# Fitting a minibinder to a bacterial cupin

A surface that mixes oily and charged groups poses a chemical problem: a binder must cover the first without stranding the second away from water. This site on a bacterial cupin domain protein is such a mixture, with leucines and aromatic rings lying near lysines, arginines and polar backbone.

Target sequence: MQYRRKQLGAAAKGRKLGCSLMELPSGKHAWPRHYHLANEEAYVILSGTGRLRLGEDTLVVKAGDYVALPVGAAGAHQLLNDGDAPLRYLAFSTMLEPDVMVYSDSEKVVVSAGSAPGGDKAARTLFTTLPLSAEVDYWSGEER

Starting 64-residue minibinder: MKIVLEASYDPDTETLILRFNYDDGVVVRVELPLDDEEEALALIEALRKVVNGEGWSAGVVEYQ

Predicted structure:
């Protein structure tokens, strides 16, 4: 995966609304396919074309498109630039914590607390990536 | 593709309003809930610089 990102929310010192200018080179994906349990996201496509996996669908996106990325599996997404020009877009996100990011394809989760995903790393109280195969019984390690 | 951003904040509805005018005639209107006017106005300034003029010349660029 390869992209350029400018975090406009952080540059504006915002805490409540994340906003990034994104550029995805031809033939590249942005991030592995995932969805959030707390944060809604949206894209505004500025230039170029691409393919978006969204929930169980695959969509063509192009300049002038707005894409809503809701919480939950219906918002599972991955963007591919399958065109010949850079794909440029704005990525918006709510900045809620805690949040859980679910990576269905690689069967793992990321838990983020103290700060939203993409937020201030120094404020994190929990930030960890766990495979779903690591599930344990609730009482494991207790009452010993 | 040339895009002109028109942006405003409505404090009565606590809404950031963005209107992207594409040079092929497409208009995208986005309304974002945001209950902090100071944050909204700062983001509007950053968005205008990126969309209307300066592109990638300001701020931090990351690669993955």
């Amino acid at each position: 995966m390869q992209y350029r990102r400018k975090q406009l929310g952080a540059a504006a010192k915002g805490r409540k609304l994340g906003c990034s200018l994104m550029e995805l080179p031809s033939g590249k994906h942005a991030w592995p396919r995932h969805y959030h349990l707390a944060n809604e996201e949206a894209y505004v496509i500025l230039s170029g074309t691409g393919r978006l996996r969204l929930g169980e669908d695959t969509l063509v996106v192009k300049a002038g498109d707005y894409v809503a990325l809701p919480v939950g599996a219906a918002g599972a997404h991955q963007l591919l630039n399958d065109g010949d020009a850079p794909l440029r877009y704005l990525a918006f996100s709510t900045m809620l914590e805690p949040d859980v990011m679910v990576y269905s394809d690689s069967e793992k989760v990321v838990v983020s607390a103290g700060s939203a995903p993409g937020g201030d790393k120094a404020a994190r109280t929990l930030f960890t990536t766990l495979p779903l195969s690591a599930e344990v019984d609730y009482w494991s390690g207790e009452e010993r | 593709m040339k895009i002109v951003l028109e942006a405003s904040y409505d404090p009565d509805t606590e809404t950031l309003i963005l209107r992207f005018n594409y040079d092929d005639g497409v208009v995208v209107r986005v309304e974002l809930p945001l209950d902090d006017e100071e944050e909204a106005l700062a983001l509007i300034e950053a968005l205008r610089k990126v969309v209307n003029g300066e592109g990638w010349s300001a701020g931090v660029v990351e690669y993955q």

Every structure and outcome here is computed, and none rests on a binding measurement. A script chooses the substitutions, and each variant is compared with its parent, the best design so far. Substitutions are always in the binder, and residues belong to the binder unless marked as the target's.

## 1. What does V28T do?

Prediction: V28T is expected to enhance affinity, and the variant becomes the parent. Val28, in the third strand, rests against target Gly64. Threonine is similar in size but carries a hydroxyl, and it hydrogen-bonds to that glycine's backbone. Satisfying a polar backbone group probably explains the gain, even though Leu43 loses touch with target Leu17.

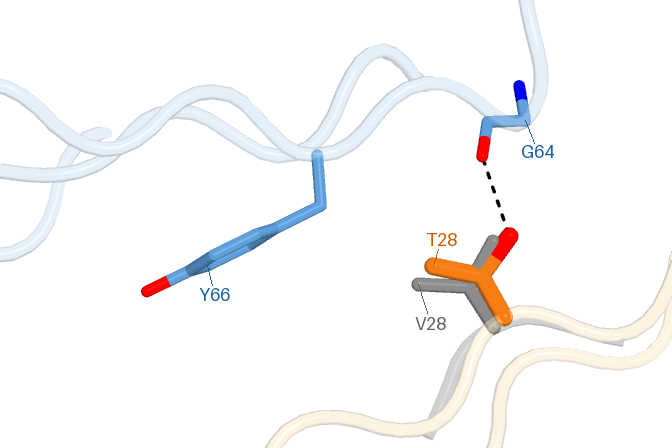
V28T beside target Gly64 and Tyr66, with the old side chain gray, the new one orange and target residues blue. Here and below, any dashes link polar atoms that lie close in one sampled model; only those that persist from model to model count as bonds in the text.

## 2. How does I3L+L43W+W56Y+Y63M fare?

Prediction: This variant is predicted to bind worse, so the parent stays. Leu3 still meets target Leu46, Met63 reaches target Gln2, and Trp43 spreads from the helix across target Gly9, Ala12 and their neighbors. However, position 56 loses target Leu21, and Leu47 leaves target Leu8 and Leu90. The bulky Trp43 may gain its contacts at the expense of nearby packing.

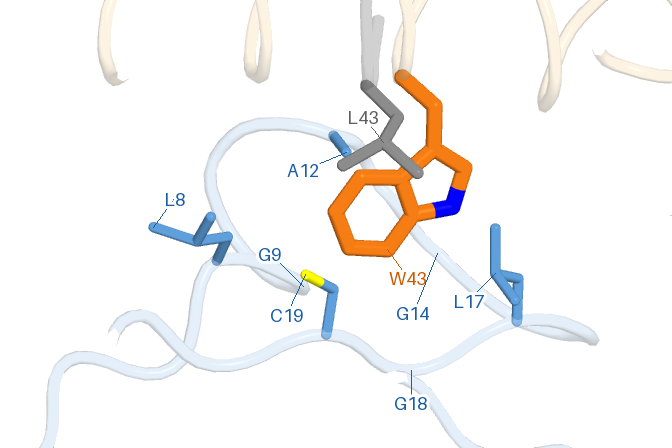
L43W among target Leu8, Gly9, Ala12, Leu17 and Cys19.

## 3. What comes of L18F+V30I+E62W+Y63D?

Prediction: The predicted effect is negative, and the variant is dropped. Phe18 keeps target Phe92, while Ile30 adds target Val44 and Phe92. In the fourth strand, Trp62 covers target Arg4 through Lys6, and Asp63 makes a salt bridge and backbone hydrogen bond with target Arg5. Asp35 loses its packing against target Lys16, but the largely richer contacts do not explain the decline.

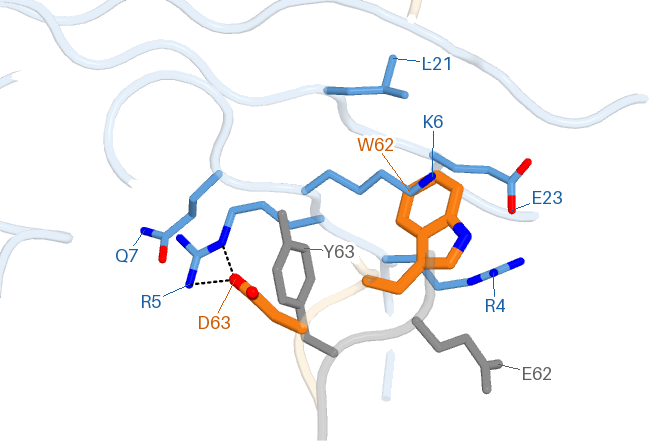
E62W+Y63D near target Arg4, Arg5, Lys6, Leu21 and Glu23.

## 4. What happens with L18V+L32E+A46I+E62H?

Prediction: The variant is predicted to bind far worse and is discarded, with no reliable placement on the target. In the parent, Leu18 and Leu32 both touch target Phe92, whereas Ala46 and Glu62 only graze the site. Shortening one leucine and charging the other plausibly spoils a hydrophobic patch, though neither change is tested alone.

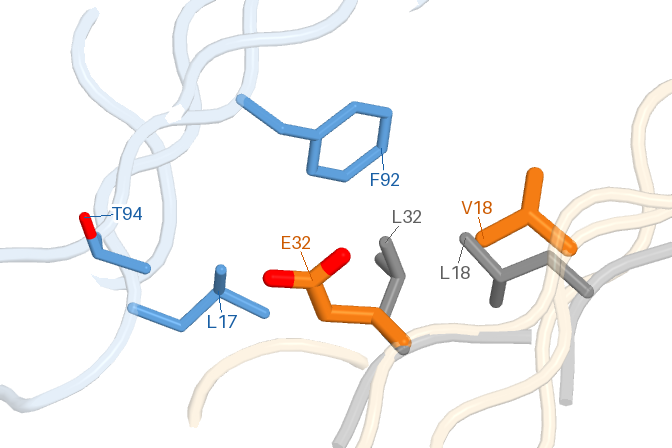
L32E+L18V laid onto the parent's pose, near target Leu17, Phe92 and Thr94.

## 5. What does V60L change?

Prediction: Expected affinity is about the same, and the parent is kept. Val60, in the loop before the fourth strand, has no lasting contact with the target. The longer leucine reaches target Lys6, and Tyr63 settles against target Tyr3, but these additions appear to count for little here.

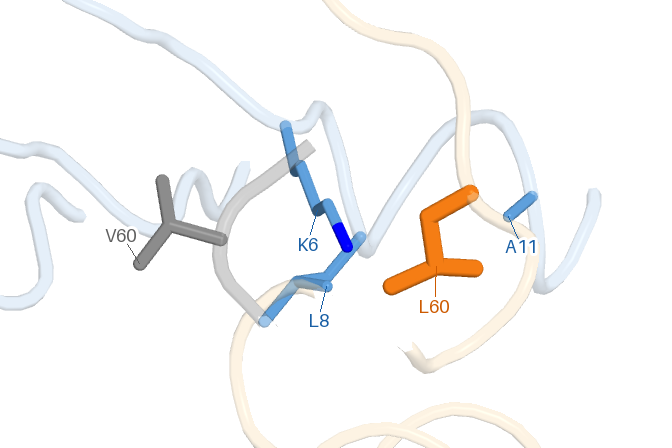
V60L near target Lys6, Leu8 and Ala11, with the old binder laid onto the new pose.

## 6. How does D35S+G55D+V60L+Q64D fare?

Prediction: This variant is predicted to bind better, and all four substitutions join V28T in the parent. Ser35 replaces a salt bridge to target Lys16 with a hydrogen bond, while Asp55 and Asp64 only brush the target. Leu60 now nestles against target Arg4, Arg5, Lys6 and Leu21.

Nearby, Val61 and Tyr63 gain backbone hydrogen bonds to target Arg5 and Tyr3, respectively. This sheet-like pairing is a likely source of the improvement. Since V60L alone changes little, any benefit from the leucine seems to depend on its companions.

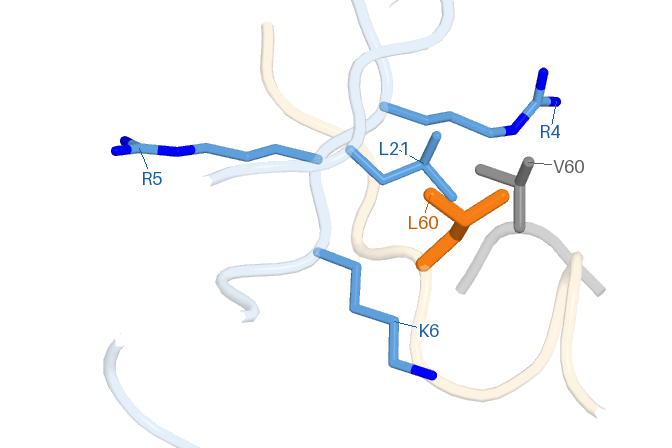
V60L among target Arg4, Arg5, Lys6 and Leu21, with the old binder laid onto the new pose.

## 7. What follows from I3T+F20V+L47Y+D55G?

Prediction: The set is expected to reduce affinity sharply and is dropped; no dependable bound arrangement emerges. The parent's Ile3, Phe20 and Leu47 together cover target Leu8, Val44, Leu46 and Leu90, while Asp55 is peripheral. Smaller side chains at 3 and 20, and a larger, more polar one at 47, probably fit this oily surface poorly.

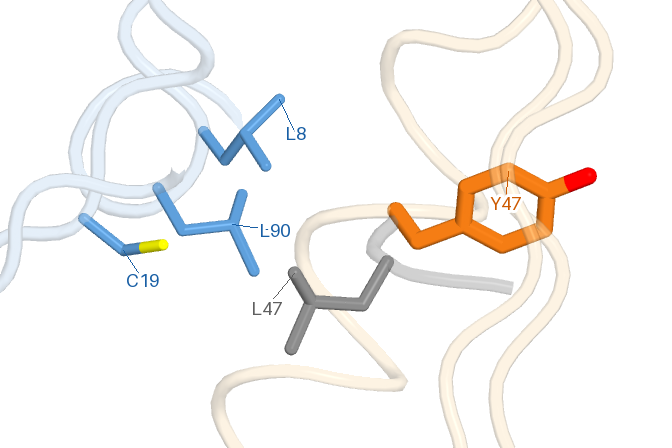
L47Y near target Leu8, Cys19 and Leu90.

## 8. What does L60A do?

Prediction: The predicted effect is negative, so Leu60 stays. Leucine lies against target Arg4, Arg5, Lys6 and Leu21, but alanine's methyl group scarcely reaches the arginines. Arginine and lysine have hydrocarbon stems beneath their charged tips, and this single substitution suggests that a side chain long enough to pack among them matters in this parent.

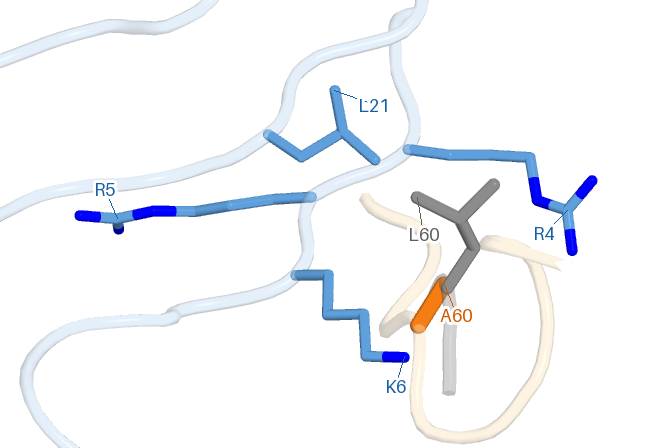
L60A beside target Arg4, Arg5, Lys6 and Leu21.

## 9. What is the effect of E62I?

Prediction: The variant is predicted to bind worse and is set aside. Glu62, in the fourth strand, touches target Met1 and forms a salt bridge with target Arg4. Isoleucine still leans on the arginine but loses the methionine and offers no opposing charge. The missing charge pair is a likely cause.

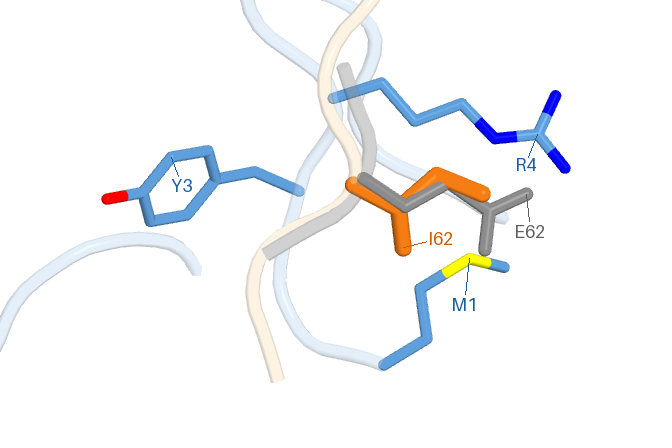
E62I near target Met1, Tyr3 and Arg4.

## 10. What comes of L47Y+A58E+L60M+E62D?

Prediction: The predicted effect is strongly negative, and the parent stands. Glu58, Met60 and Asp62 preserve their predecessors' contacts, so suspicion falls on the helix. There, Tyr47 trades target Leu90 for target Cys19 and Phe92, while Leu43 shifts from target Leu8 and Cys19 to target Leu17. The ring may be crowding its neighbor out of place.

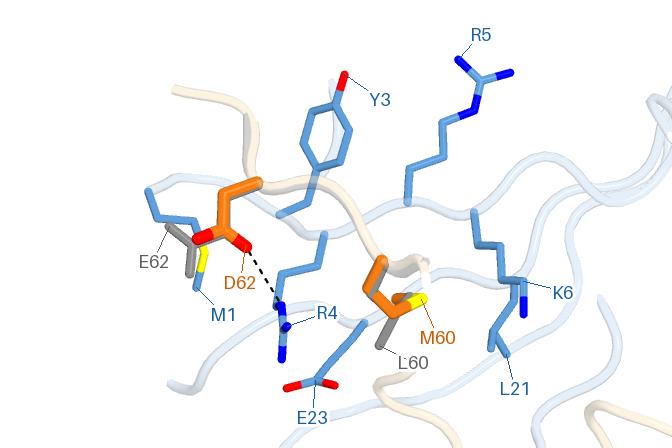
L60M+E62D near target Met1, Arg4, Arg5, Lys6 and Leu21.

## 11. How does I3W+E39D+W56Q+L60Y fare?

Prediction: This combination is predicted to bind far worse and is not kept. Trp3 and Tyr60 retain the existing partners. In the helix, Glu39 hydrogen-bonds to the backbone of target Arg15, Lys16 and Leu17, but the shorter Asp39 holds only the arginine. Gln56 exchanges tryptophan's packing against target Leu21, Leu46 and Arg88 for a backbone hydrogen bond with target Lys6. Glu62 also loses its salt bridge. Any of these losses could contribute.

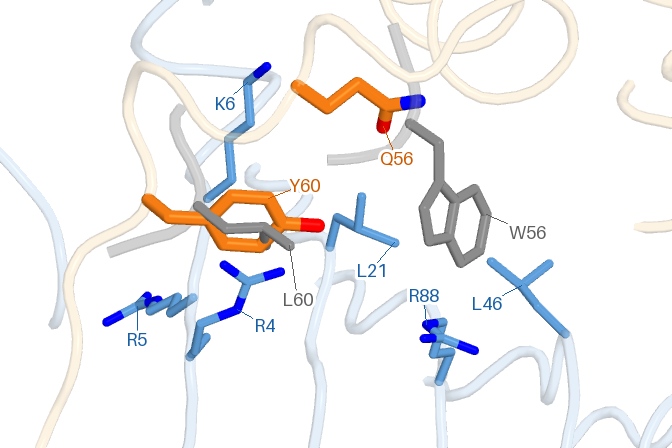
L60Y+W56Q near target Arg4, Lys6, Leu21, Leu46 and Arg88.

## 12. What does L34F change?

Prediction: L34F is expected to reduce affinity greatly, so the leucine remains. Either side chain at this loop position touches target Leu17. With phenylalanine, however, Glu39 loses its contact with target Lys16 and its hydrogen bond to the backbone of target Leu17. The ring seems to act indirectly, by disturbing the glutamate's fit.

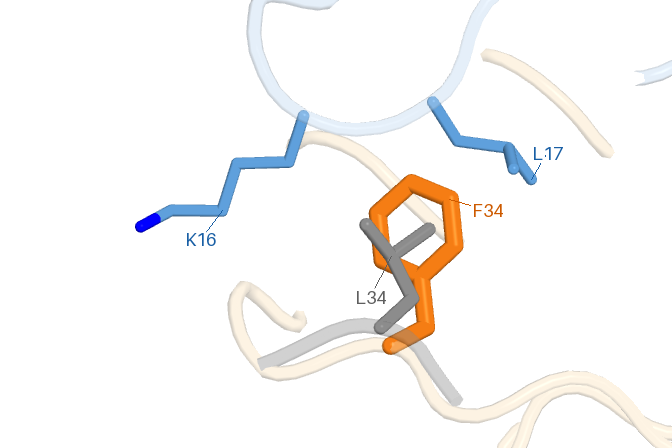
L34F beside target Lys16 and Leu17.

## 13. What happens with L43M?

Prediction: The predicted effect is roughly neutral, and Leu43 is retained. Methionine keeps the helix in contact with target Leu8 and Cys19 and adds target Gly9 and Leu17. A flexible hydrophobic chain appears to fit here, although its wider reach brings no clear advantage.

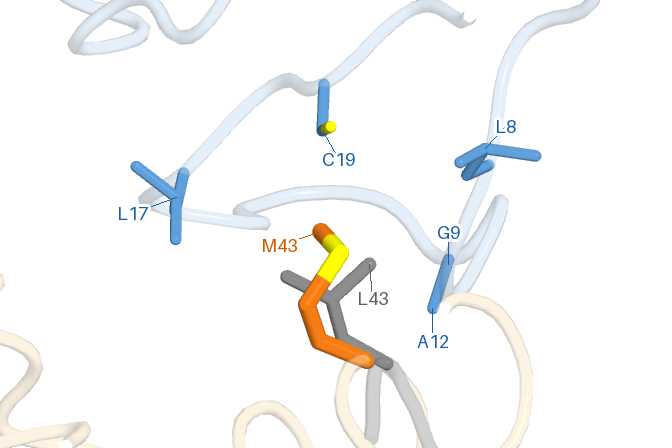
L43M among target Leu8, Gly9, Ala12, Leu17 and Cys19.

## 14. What is the effect of V30I?

Prediction: The variant is predicted to bind about as well as the parent, which stays. Val30, in the third strand, sits against target Tyr66. Isoleucine's extra carbon extends that contact to target Phe92, and Ala46 meets target Leu8. Either branched side chain seems adequate, hinting that variant 3 suffers from its other substitutions or their combination.

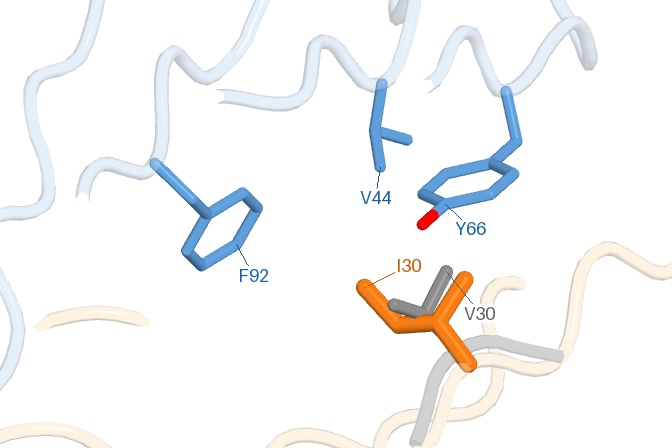
V30I near target Val44, Tyr66 and Phe92.

## 15. What does D55E do?

Prediction: Expected affinity hardly moves, and Asp55 stays. This loop aspartate only skims target Lys6, and glutamate finds no persistent partner. Met1 and Leu43 pick up contacts with target Ala63 and Gly9, respectively, to little effect. The result is consistent with keeping the same charge at the interface's edge.

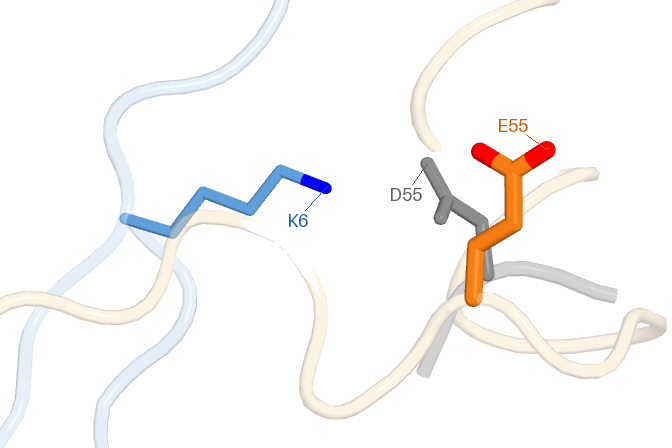
D55E near target Lys6.

## 16. What follows from L16A+L18S+A46E+L60I?

Prediction: The predicted effect is strongly negative, and the variant, which has no trustworthy pose, is discarded. In the parent's second strand, Leu18 covers target Phe92 and Leu16 grazes target Leu17. Shrinking both may weaken the interface or the binder's own core. Glu46 also puts charge near target Leu8, and Ile60 reshapes a well-packed side chain, so the cause cannot be isolated.

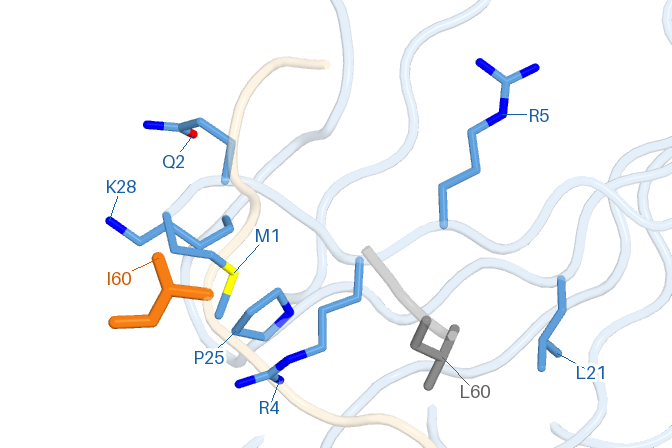
L60I laid onto the parent's pose, near target Met1, Gln2, Arg4, Arg5 and Leu21.

## 17. How does L47F fare?

Prediction: L47F is predicted to bind far worse, so Leu47 stays. Like tyrosine in variant 10, phenylalanine leaves target Leu90 for target Cys19 and Phe92, and Leu43 loses that cysteine. Phenylalanine has no hydroxyl, which points to ring size or shape as the problem and fits both variants containing L47Y.

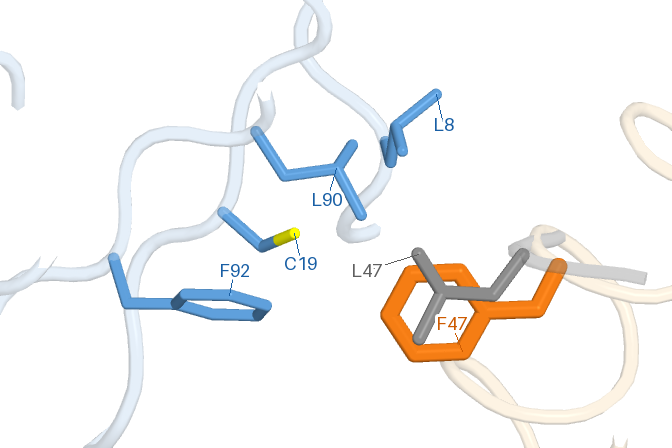
L47F among target Leu8, Cys19, Leu90 and Phe92.

## 18. What comes of Y22F+E39N+A58D+G59E?

Prediction: These substitutions are expected to reduce affinity and are not carried forward. Phe22 preserves tyrosine's packing in the second strand but, without the hydroxyl, loses the hydrogen bonds to the backbone of target Ile45 and Gly64. Asn39 gives up glutamate's backbone bonds, Asp58 loses the bond with target Lys6, and Glu59 makes only glancing contact. Lost hydrogen bonding probably outweighs new contacts from Val50 and Trp56.

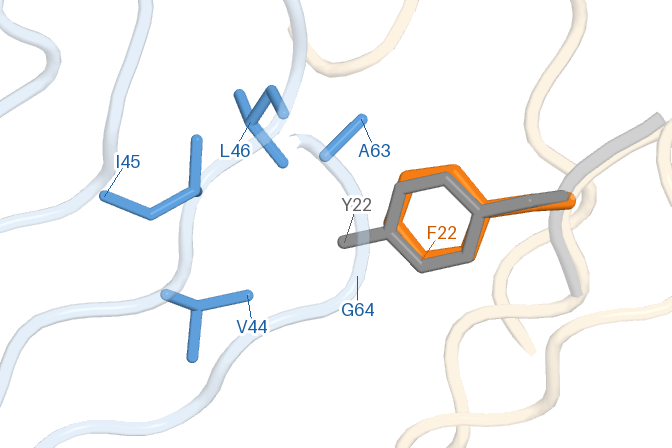
Y22F beside target Val44, Ile45, Leu46, Ala63 and Gly64.

## 19. What does L32I change?

Prediction: Predicted binding is essentially unchanged, and the parent is kept. Leucine and isoleucine both reach from the third strand to target Leu17 and Phe92. Hydrophobic coverage seems to matter more here than where the side chain branches.

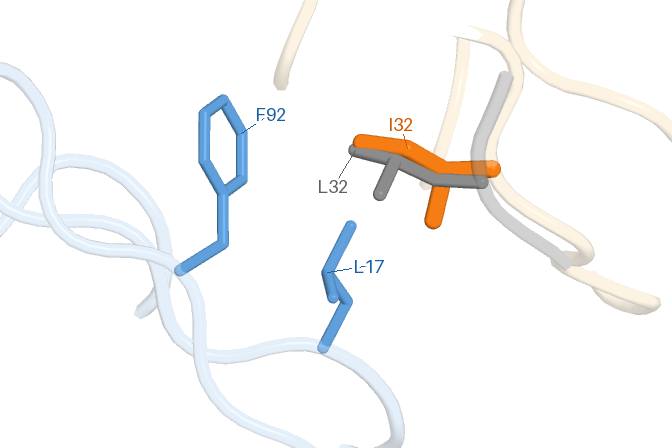
L32I beside target Leu17 and Phe92.

## What this target wants from a binder

The best design is variant 6, carrying V28T+D35S+G55D+V60L+Q64D. It is predicted to bind far better than the start, and its interface is modelled with confidence.

Final sequence: MKIVLEASYDPDTETLILRFNYDDGVVTRVELPLSDEEEALALIEALRKVVNGEDWSAGLVEYD

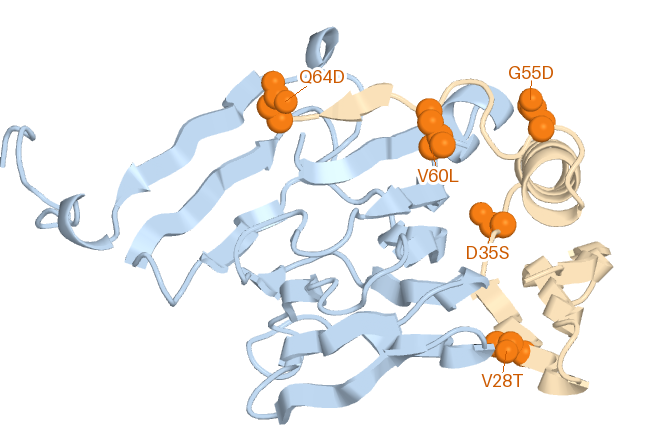
The final complex, with the target pale blue, the binder pale orange and side chains that differ from the start as orange spheres.

The predictions favor a closely fitted hydrophobic center. The binder's Ile3, Leu18, Phe20 and Leu32 cover the patch around target Leu46, Leu90 and Phe92, while Leu43, Leu47, Val50 and Trp56 cover the area around target Leu8 and Leu21. Methionine at 43 and isoleucine at 30 or 32 are tolerated.

Around that center, they favor hydrogen bonds to the target's backbone: threonine at 28 and, judging from combined substitutions, tyrosine at 22 and glutamate at 39. Along the target's N-terminal strand, they favor leucine at 60 for packing, a negative glutamate at 62 facing target Arg4, and backbone pairing through positions 61 and 63.

The predictions disfavor aromatic rings at 34 and 47, trimming Leu60 to alanine, and replacing Glu62 with a nonpolar isoleucine. Shrinking the central hydrophobic residues or making them polar also looks costly, though this is seen only in combinations. Throughout, preserving the fit of neighboring residues appears to count for more than adding contacts.